Mutational analysis of a minibinder against MutT

The target is the 8-oxo-dGTP pyrophosphatase MutT, a NUDIX family enzyme from Pseudovibrio.

Target sequence: MQPRHKAYVYMTCGTHLLVFDEPETNIAGTLQVPGGTLDPGESYLQAARREFEEETGLSVTGALEHFEGHDYFYDHSKTLDAELHRRRFFHLNVQEKAKQNWDHYEMTPNDGGDPILFRFFWVDLANNETKSKLMMHGGFDLPLQQLCKRLNIAQ

Starting minibinder sequence: MKRKGITRKELVEEARSAVEEGIKGFPGVKKLTIIPDFSDPDNPSVYVLIIAELDSEEETERLLIAAQKAINEKDILGYIIIKNENQ

Predicted complex (target, then binder):
Amino acid sequence: MQPRHKAYVYMTCGTHLLVFDEPETNIAGTLQVPGGTLDPGESYLQAARREFEEETGLSVTGALEHFEGHDYFYDHSKTLDAELHRRRFFHLNVQEKAKQNWDHYEMTPNDGGDPILFRFFWVDLANNETKSKLMMHGGFDLPLQQLCKRLNIAQ
Amino acid sequence: MKRKGITRKELVEEARSAVEEGIKGFPGVKKLTIIPDFSDPDNPSVYVLIIAELDSEEETERLLIAAQKAINEKDILGYIIIKNENQ
Repeated sequence: MQPRHKAYVYMTCGTHLLVFDEPETNIAGTLQVPGGTLDPGESYLQAARREFEEETGLSVTGALEHFEGHDYFYDHSKTLDAELHRRRFFHLNVQEKAKQNWDHYEMTPNDGGDPILFRFFWVDLANNETKSKLMMHGGFDLPLQQLCKRLNIAQ
Repeated sequence: MKRKGITRKELVEEARSAVEEGIKGFPGVKKLTIIPDFSDPDNPSVYVLIIAELDSEEETERLLIAAQKAINEKDILGYIIIKNENQ
């Protein structure tokens, strides 16, 4: 079984994390971070940079630092569509926010559907009320725990 | 409705028992955590987090398959996440 190699970027400014959701799809309210599948010949670092810039419309202005990784797997046994994702997570620390909140369209979704609206905003990881409302599914909350350790944020 | 009315605690205990049995042949496993997900109350599911020291991709794949098989045999919906500390 060959893994799909995935790279993701957790961008912070102080204790604030950049996230987005898809307000017009059936997963509205589920928070995501920029990232995606490696192109042929890419390193995880190269893919992290490319996906970040494509999805956010921002330029990477600092070092992307690998801080965590895991393998994510499911197979419902009644299908032949087992999926193994090998994920690597990168931290991008910036001294100031280039934008406070914005929308950006994914014009060529992988499934060939209509453009997808991504809505970007910041969440304060030091605010316990805000942090308790984070809805990061699919195992993306696990690197967040490691990120909080890097930032010396409780919990 | 096989899981109707199951509590979070009951789901975790059932999944943990199944996974522990299914992965007992993997001495590299260091920690097993079961995280219940009731966001769809009609289809409760689990995330099975395994922290392990594994020596190869083949061993990782065997562990993933063993863990997934364990919950599938109990009709527990779920996803396997492995952190291999040797990577």

All structures and binding changes described here are computed, not measured in the laboratory.

1. The variant E57L/G78S/Q87A is predicted to be harmful. In the parent sequence, Glu57 of the binder's second helix forms a salt bridge with target Arg86, while binder Gly78 and Gln87 only graze the target. Leucine cannot pair with a charge, which may contribute, but the variant has no reliable pose and the three effects cannot be separated.

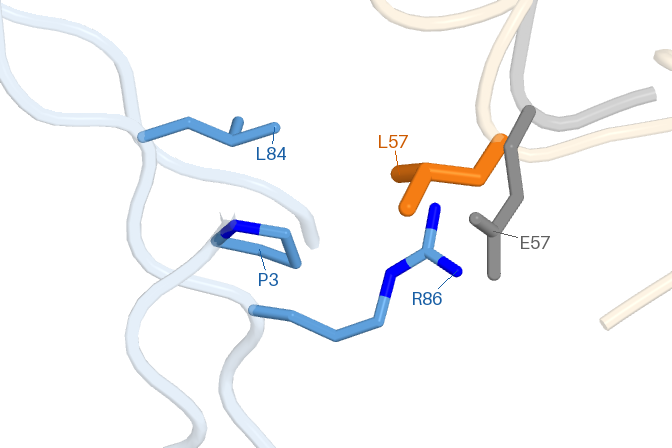
E57L near target Pro3, Leu84 and Arg86, with the old side chain in gray, the new one in orange and target residues in blue, as in all close-ups. Throughout, dashed lines are the polar contacts of just the one model drawn; the text follows the consensus of the predictions, so the two can differ.

2. With E57R alone, predicted affinity is lower, and the binder cannot be placed with confidence. The mutation replaces the acidic partner of target Arg86 with another positive charge. A reasonable inference is that this parent sequence has too little support elsewhere to absorb the lost salt bridge.

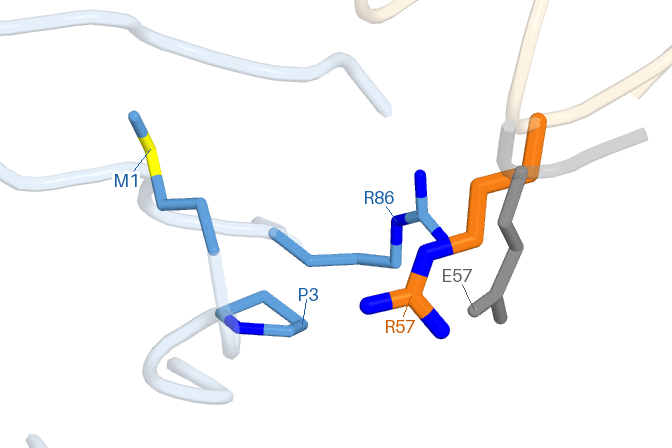
E57R with target Met1, Pro3 and Arg86.

3. I81W is disfavored by the calculation. Ile81, on the binder's third strand, packs against target His70, Tyr72 and Leu142, between neighbors that make backbone hydrogen bonds to a target strand. No dependable pose emerges with tryptophan, whose broad indole ring may fit poorly so close to the paired backbones.

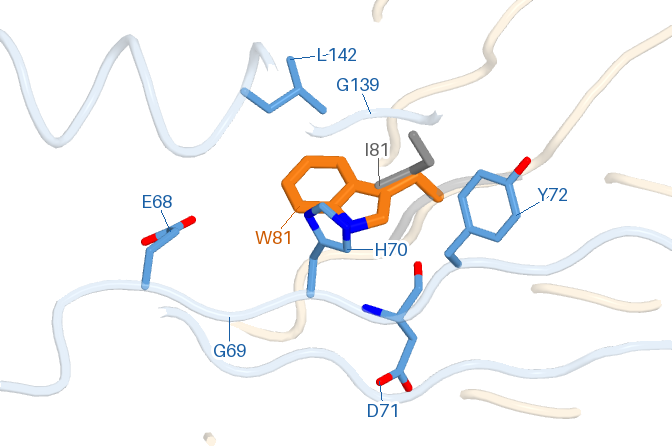
I81W laid onto the parent's pose, with target Glu68 through Tyr72, Gly139 and Leu142.

4. The combination L49I/L64N/Y79I is predicted to be deleterious. In the parent, binder Leu49 rests on target Leu142, binder Leu64 on target Phe73 and Leu84, and binder Tyr79 on target Tyr72 and Tyr74. The mutations alter branching, add polarity and remove an aromatic ring at these three hydrophobic contacts. The pose becomes uncertain, and no one change can be blamed.

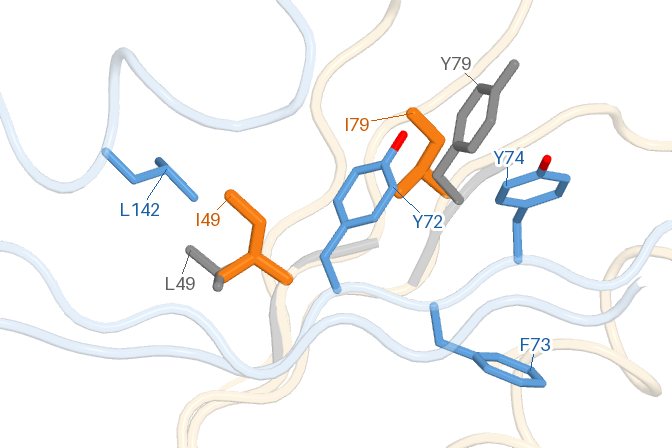
Y79I and L49I laid onto the parent's pose, with target Tyr72, Phe73, Tyr74 and Leu142.

5. For I81V/I82P/K83E, predicted affinity falls and no convincing complex is modelled. Valine shortens the binder's side chain at 81. Proline lacks the amide hydrogen used in strand pairing, at a position where binder Ile82 bonds to the backbone of target Asp71. Glutamate reverses the charge of binder Lys83, which forms a salt bridge with target Glu68. Any of these could account for the loss.

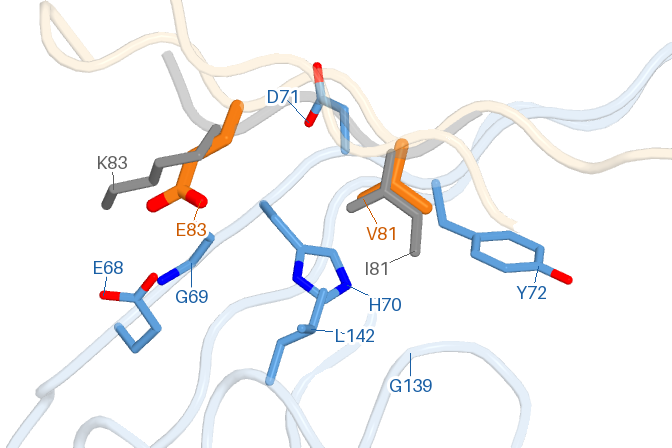
I81V and K83E laid onto the parent's pose, with target Glu68 through Tyr72, Gly139 and Leu142.

6. Q68H is predicted to be neutral. Gln68, in the binder's second helix, packs against target Phe73 and Asp75 and hydrogen-bonds to the Asp75 backbone. Histidine touches the same two residues and also bonds to Asp75, so it appears to do an equivalent job. The parent sequence is retained.

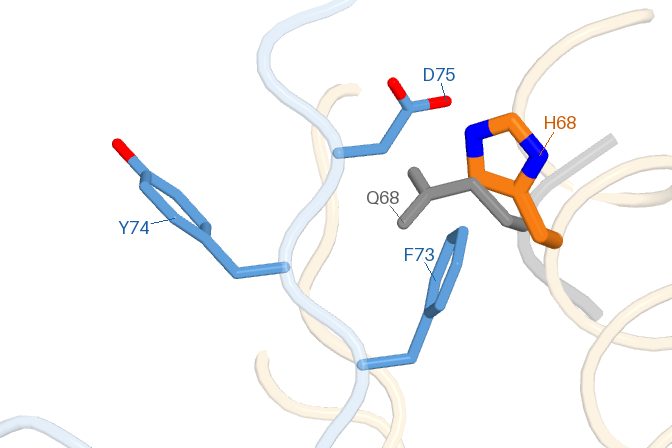
Q68H with target Phe73, Tyr74 and Asp75.

7. The calculation disfavors S39A/L64E/K83R. Ser39, in a binder loop, only brushes target His137. L64E introduces a carboxylate where the binder meets hydrophobic target Phe73 and Leu84, and K83R keeps the charge facing target Glu68 but changes its shape. Burying an acid is a plausible cost, although without a trustworthy pose or separate tests the cause remains open.

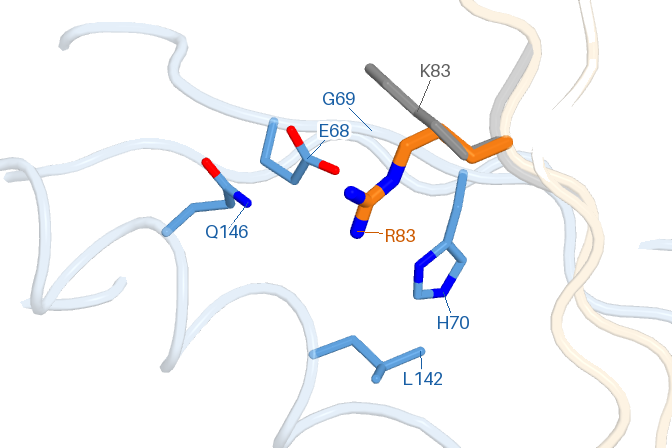
K83R laid onto the parent's pose, with target Glu68, Gly69, His70, Leu142 and Gln146.

8. I65F leaves predicted affinity about the same. Ile65, in the binder's second helix, has no consistent contact with the target, whereas phenylalanine reaches target Phe73. An added aromatic contact does not necessarily improve an interface, and this mutation is not kept.

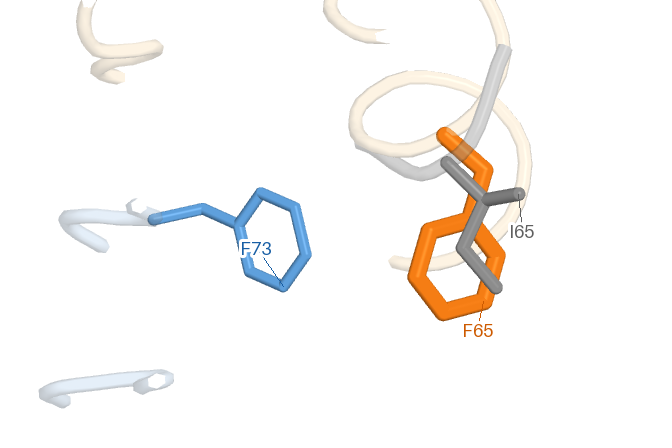
I65F with target Phe73.

9. S39G is predicted to be harmless but offers no gain, so the parent sequence stands. Removing the side chain from this binder loop residue ends its faint contact with target His137, which seems to contribute little.

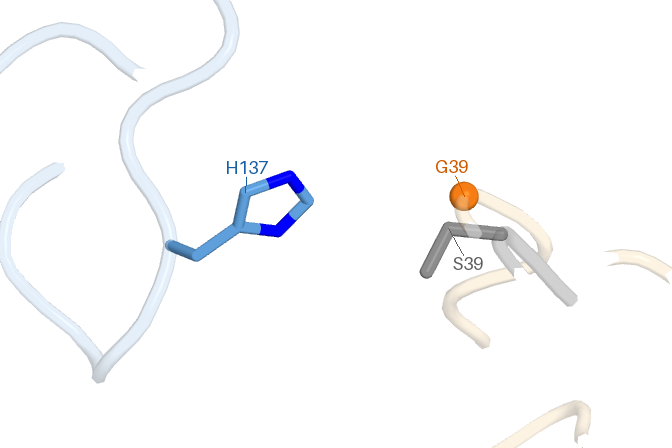
S39G with target His137.

10. I81L lowers predicted affinity and leaves the pose unresolved. Leucine matches isoleucine in size and hydrophobicity, but branches one carbon farther from the backbone and is less inclined to form strands. The binder therefore seems to need a particular shape against target His70, Tyr72 and Leu142.

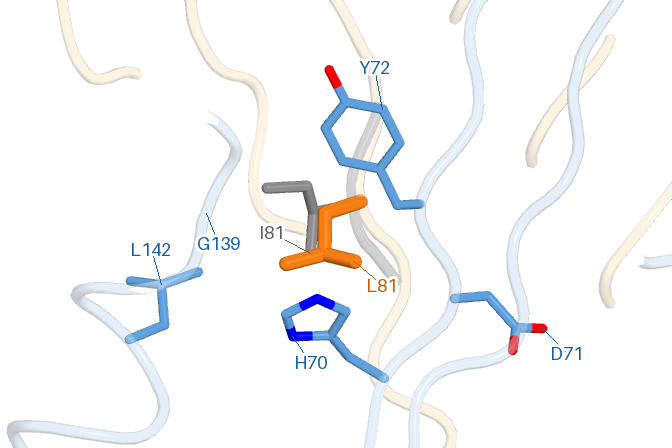
I81L laid onto the parent's pose, with target His70, Asp71, Tyr72, Gly139 and Leu142.

11. E57M/E61L/I81A is predicted to be harmful. Methionine cannot form the salt bridge with target Arg86, and leucine cannot reproduce the side-chain chemistry of binder Glu61, which hydrogen-bonds to the backbone of target Met1. Alanine removes most of binder Ile81. The loss of a credible pose agrees with the other mutations at 81, though this variant does not isolate that position.

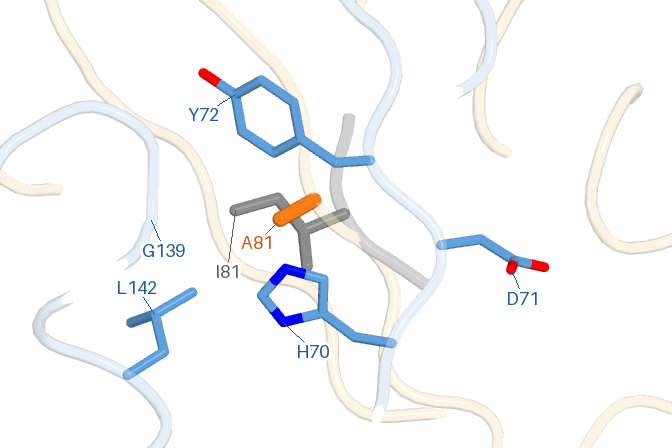
I81A with target His70, Asp71, Tyr72, Gly139 and Leu142.

12. Q68Y is neither favored nor disfavored by the calculation and is not adopted. Like glutamine and histidine, the binder's tyrosine packs against target Phe73 and Asp75 and forms a hydrogen bond to Asp75. The position evidently accommodates side chains of quite different sizes.

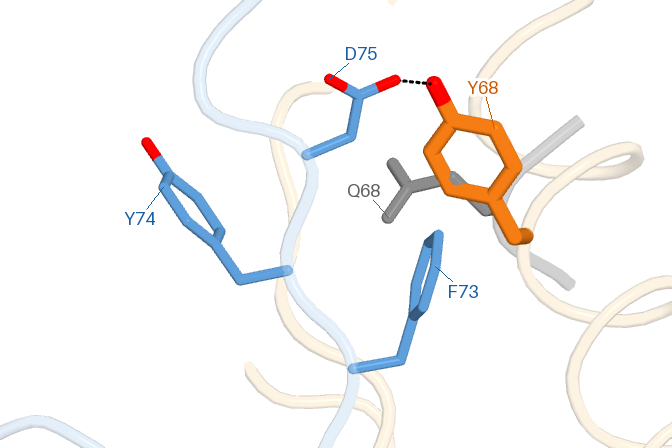
Q68Y with target Phe73, Tyr74 and Asp75.

13. L64A is predicted to be strongly beneficial and becomes the new parent sequence. Binder Leu64 touches target Phe73 and Leu84, while alanine touches only Phe73. Contacts appear elsewhere, however: binder Ile65 now meets target Phe73, and binder Leu77 meets target His76. The leucine may have been holding the helix away from its best position. Unlike the asparagine and glutamate tried here in combinations, alanine makes room while remaining nonpolar.

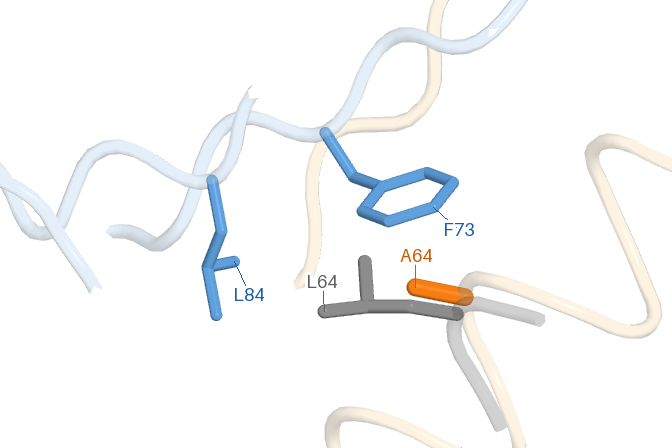
L64A with target Phe73 and Leu84.

14. Y79L, made in the L64A background, has lower predicted affinity and is discarded. Leucine on the binder's third strand still packs against target Tyr72 and Tyr74, but binder Gln68 loses contact with target Tyr74, and binder Leu77 with target His76. The broad tyrosine ring probably seats this end of the interface better than an aliphatic side chain does.

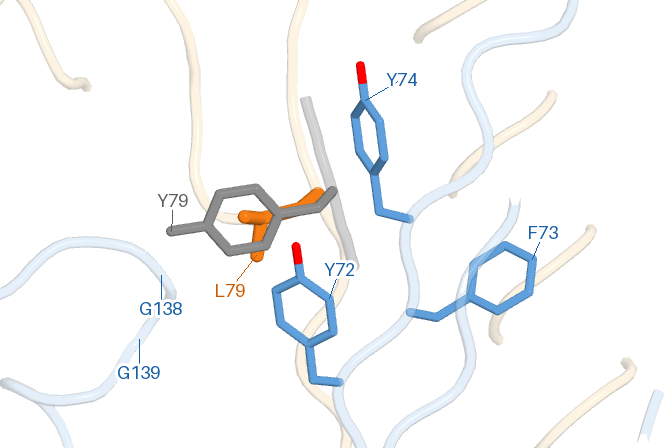
Y79L with target Tyr72, Phe73, Tyr74, Gly138 and Gly139.

15. L49Y/E57R/Q68M is predicted to be helpful, and all three mutations are carried forward. Leu49, on the binder's second strand, has no stable target contact in the L64A parent, but the longer tyrosine reaches target Leu142. Binder Met68 packs against target Asp75 and Ala82, giving up glutamine's contacts with Phe73 and Tyr74 and its bond to the Asp75 backbone. Binder Arg57 lies against target Pro3 and Arg86, with like charges close together in place of the salt bridge.

Along the binder helix, Thr60 and Glu61 gain contact with target Phe73, and Ile65 moves from Phe73 to target Met1. Binder Glu61 and Asn72 lose hydrogen bonds to the backbones of target Met1 and Asp75, respectively. The changes suggest that polar pairing is traded for better packing, but no single mutation can be credited. E57R is disfavored alone in the starting design, so here it may simply be tolerated.

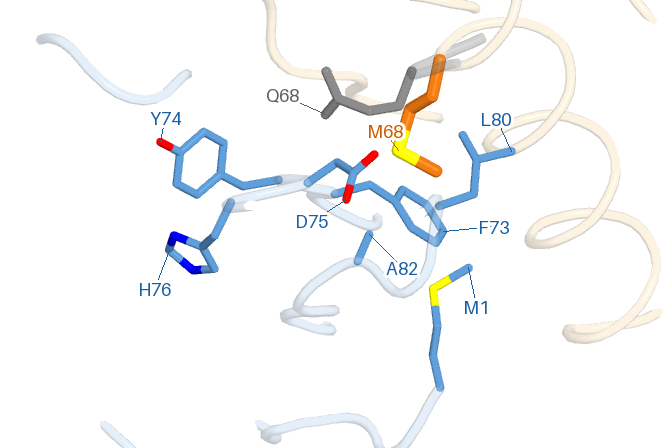
Q68M with target Met1, Phe73 through His76, Leu80 and Ala82.

16. With Y47L, predicted affinity is higher, and the mutation is kept. Tyr47, on the binder's second strand, packs against target Gly138 and hydrogen-bonds to its backbone, whereas leucine only skims target Gly139 and Leu142. Binder Tyr79 now packs against Gly138 and bonds to the backbones of both glycines. The smaller residue at 47 apparently clears the way for a better-placed tyrosine to engage this target loop.

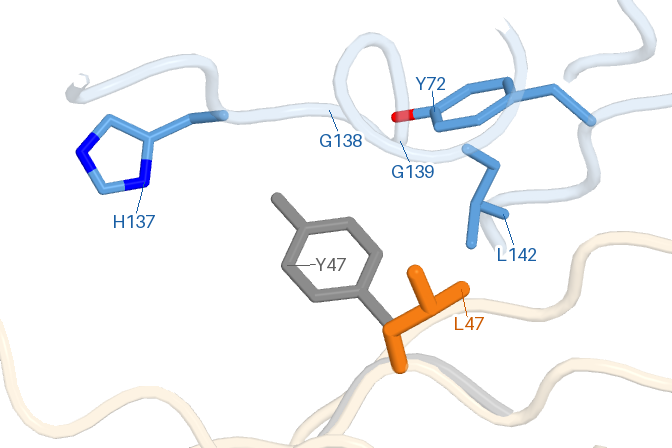
Y47L with target Tyr72, His137, Gly138, Gly139 and Leu142.

The best design overall is Y47L/L49Y/E57R/L64A/Q68M. Its interface is modelled with confidence, and its predicted affinity is far higher than that of the starting design.

Final minibinder sequence: MKRKGITRKELVEEARSAVEEGIKGFPGVKKLTIIPDFSDPDNPSVLVYIIAELDSREETERLAIAAMKAINEKDILGYIIIKNENQ

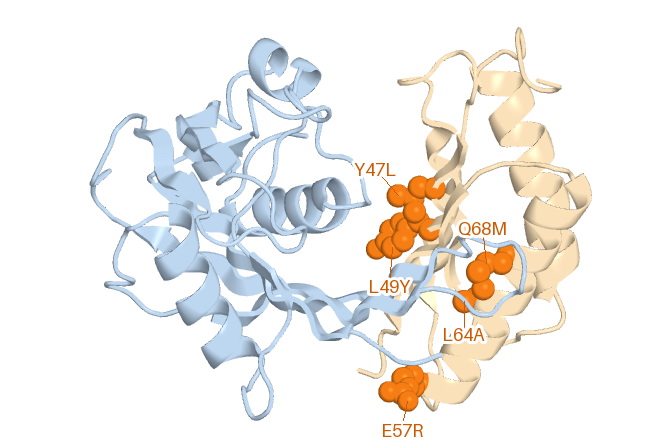
The final complex, with the target in pale blue, the binder in pale orange and the side chains that differ from the start as orange spheres.

Against this target, the predictions favor a binder strand that pairs with an exposed target strand, using the backbones of binder Ile80 and Ile82 to bond with target Phe73 and Asp71. Binder position 81 is best served by isoleucine, facing target His70, Tyr72 and Leu142. Position 79 prefers tyrosine, whose ring meets target Tyr72 and Tyr74 and which can bond to the glycine loop when binder position 47 is the smaller leucine. Binder Lys83 retains its salt bridge to target Glu68, and binder Tyr49 covers target Leu142, although neither is tested alone.

On the binder helix, the predictions favor a small, nonpolar residue at 64, which appears to let the helix settle over target Phe73. Position 68 accepts several side chains near target Asp75, and the salt bridge from position 57 to target Arg86 seems dispensable once the surrounding packing improves. The calculations argue against leucine at 64 or 79 and against tryptophan or leucine at 81. Proline in the pairing strand, acids at 83 and polar residues at 64 are also best avoided, though that evidence comes only from combined mutations.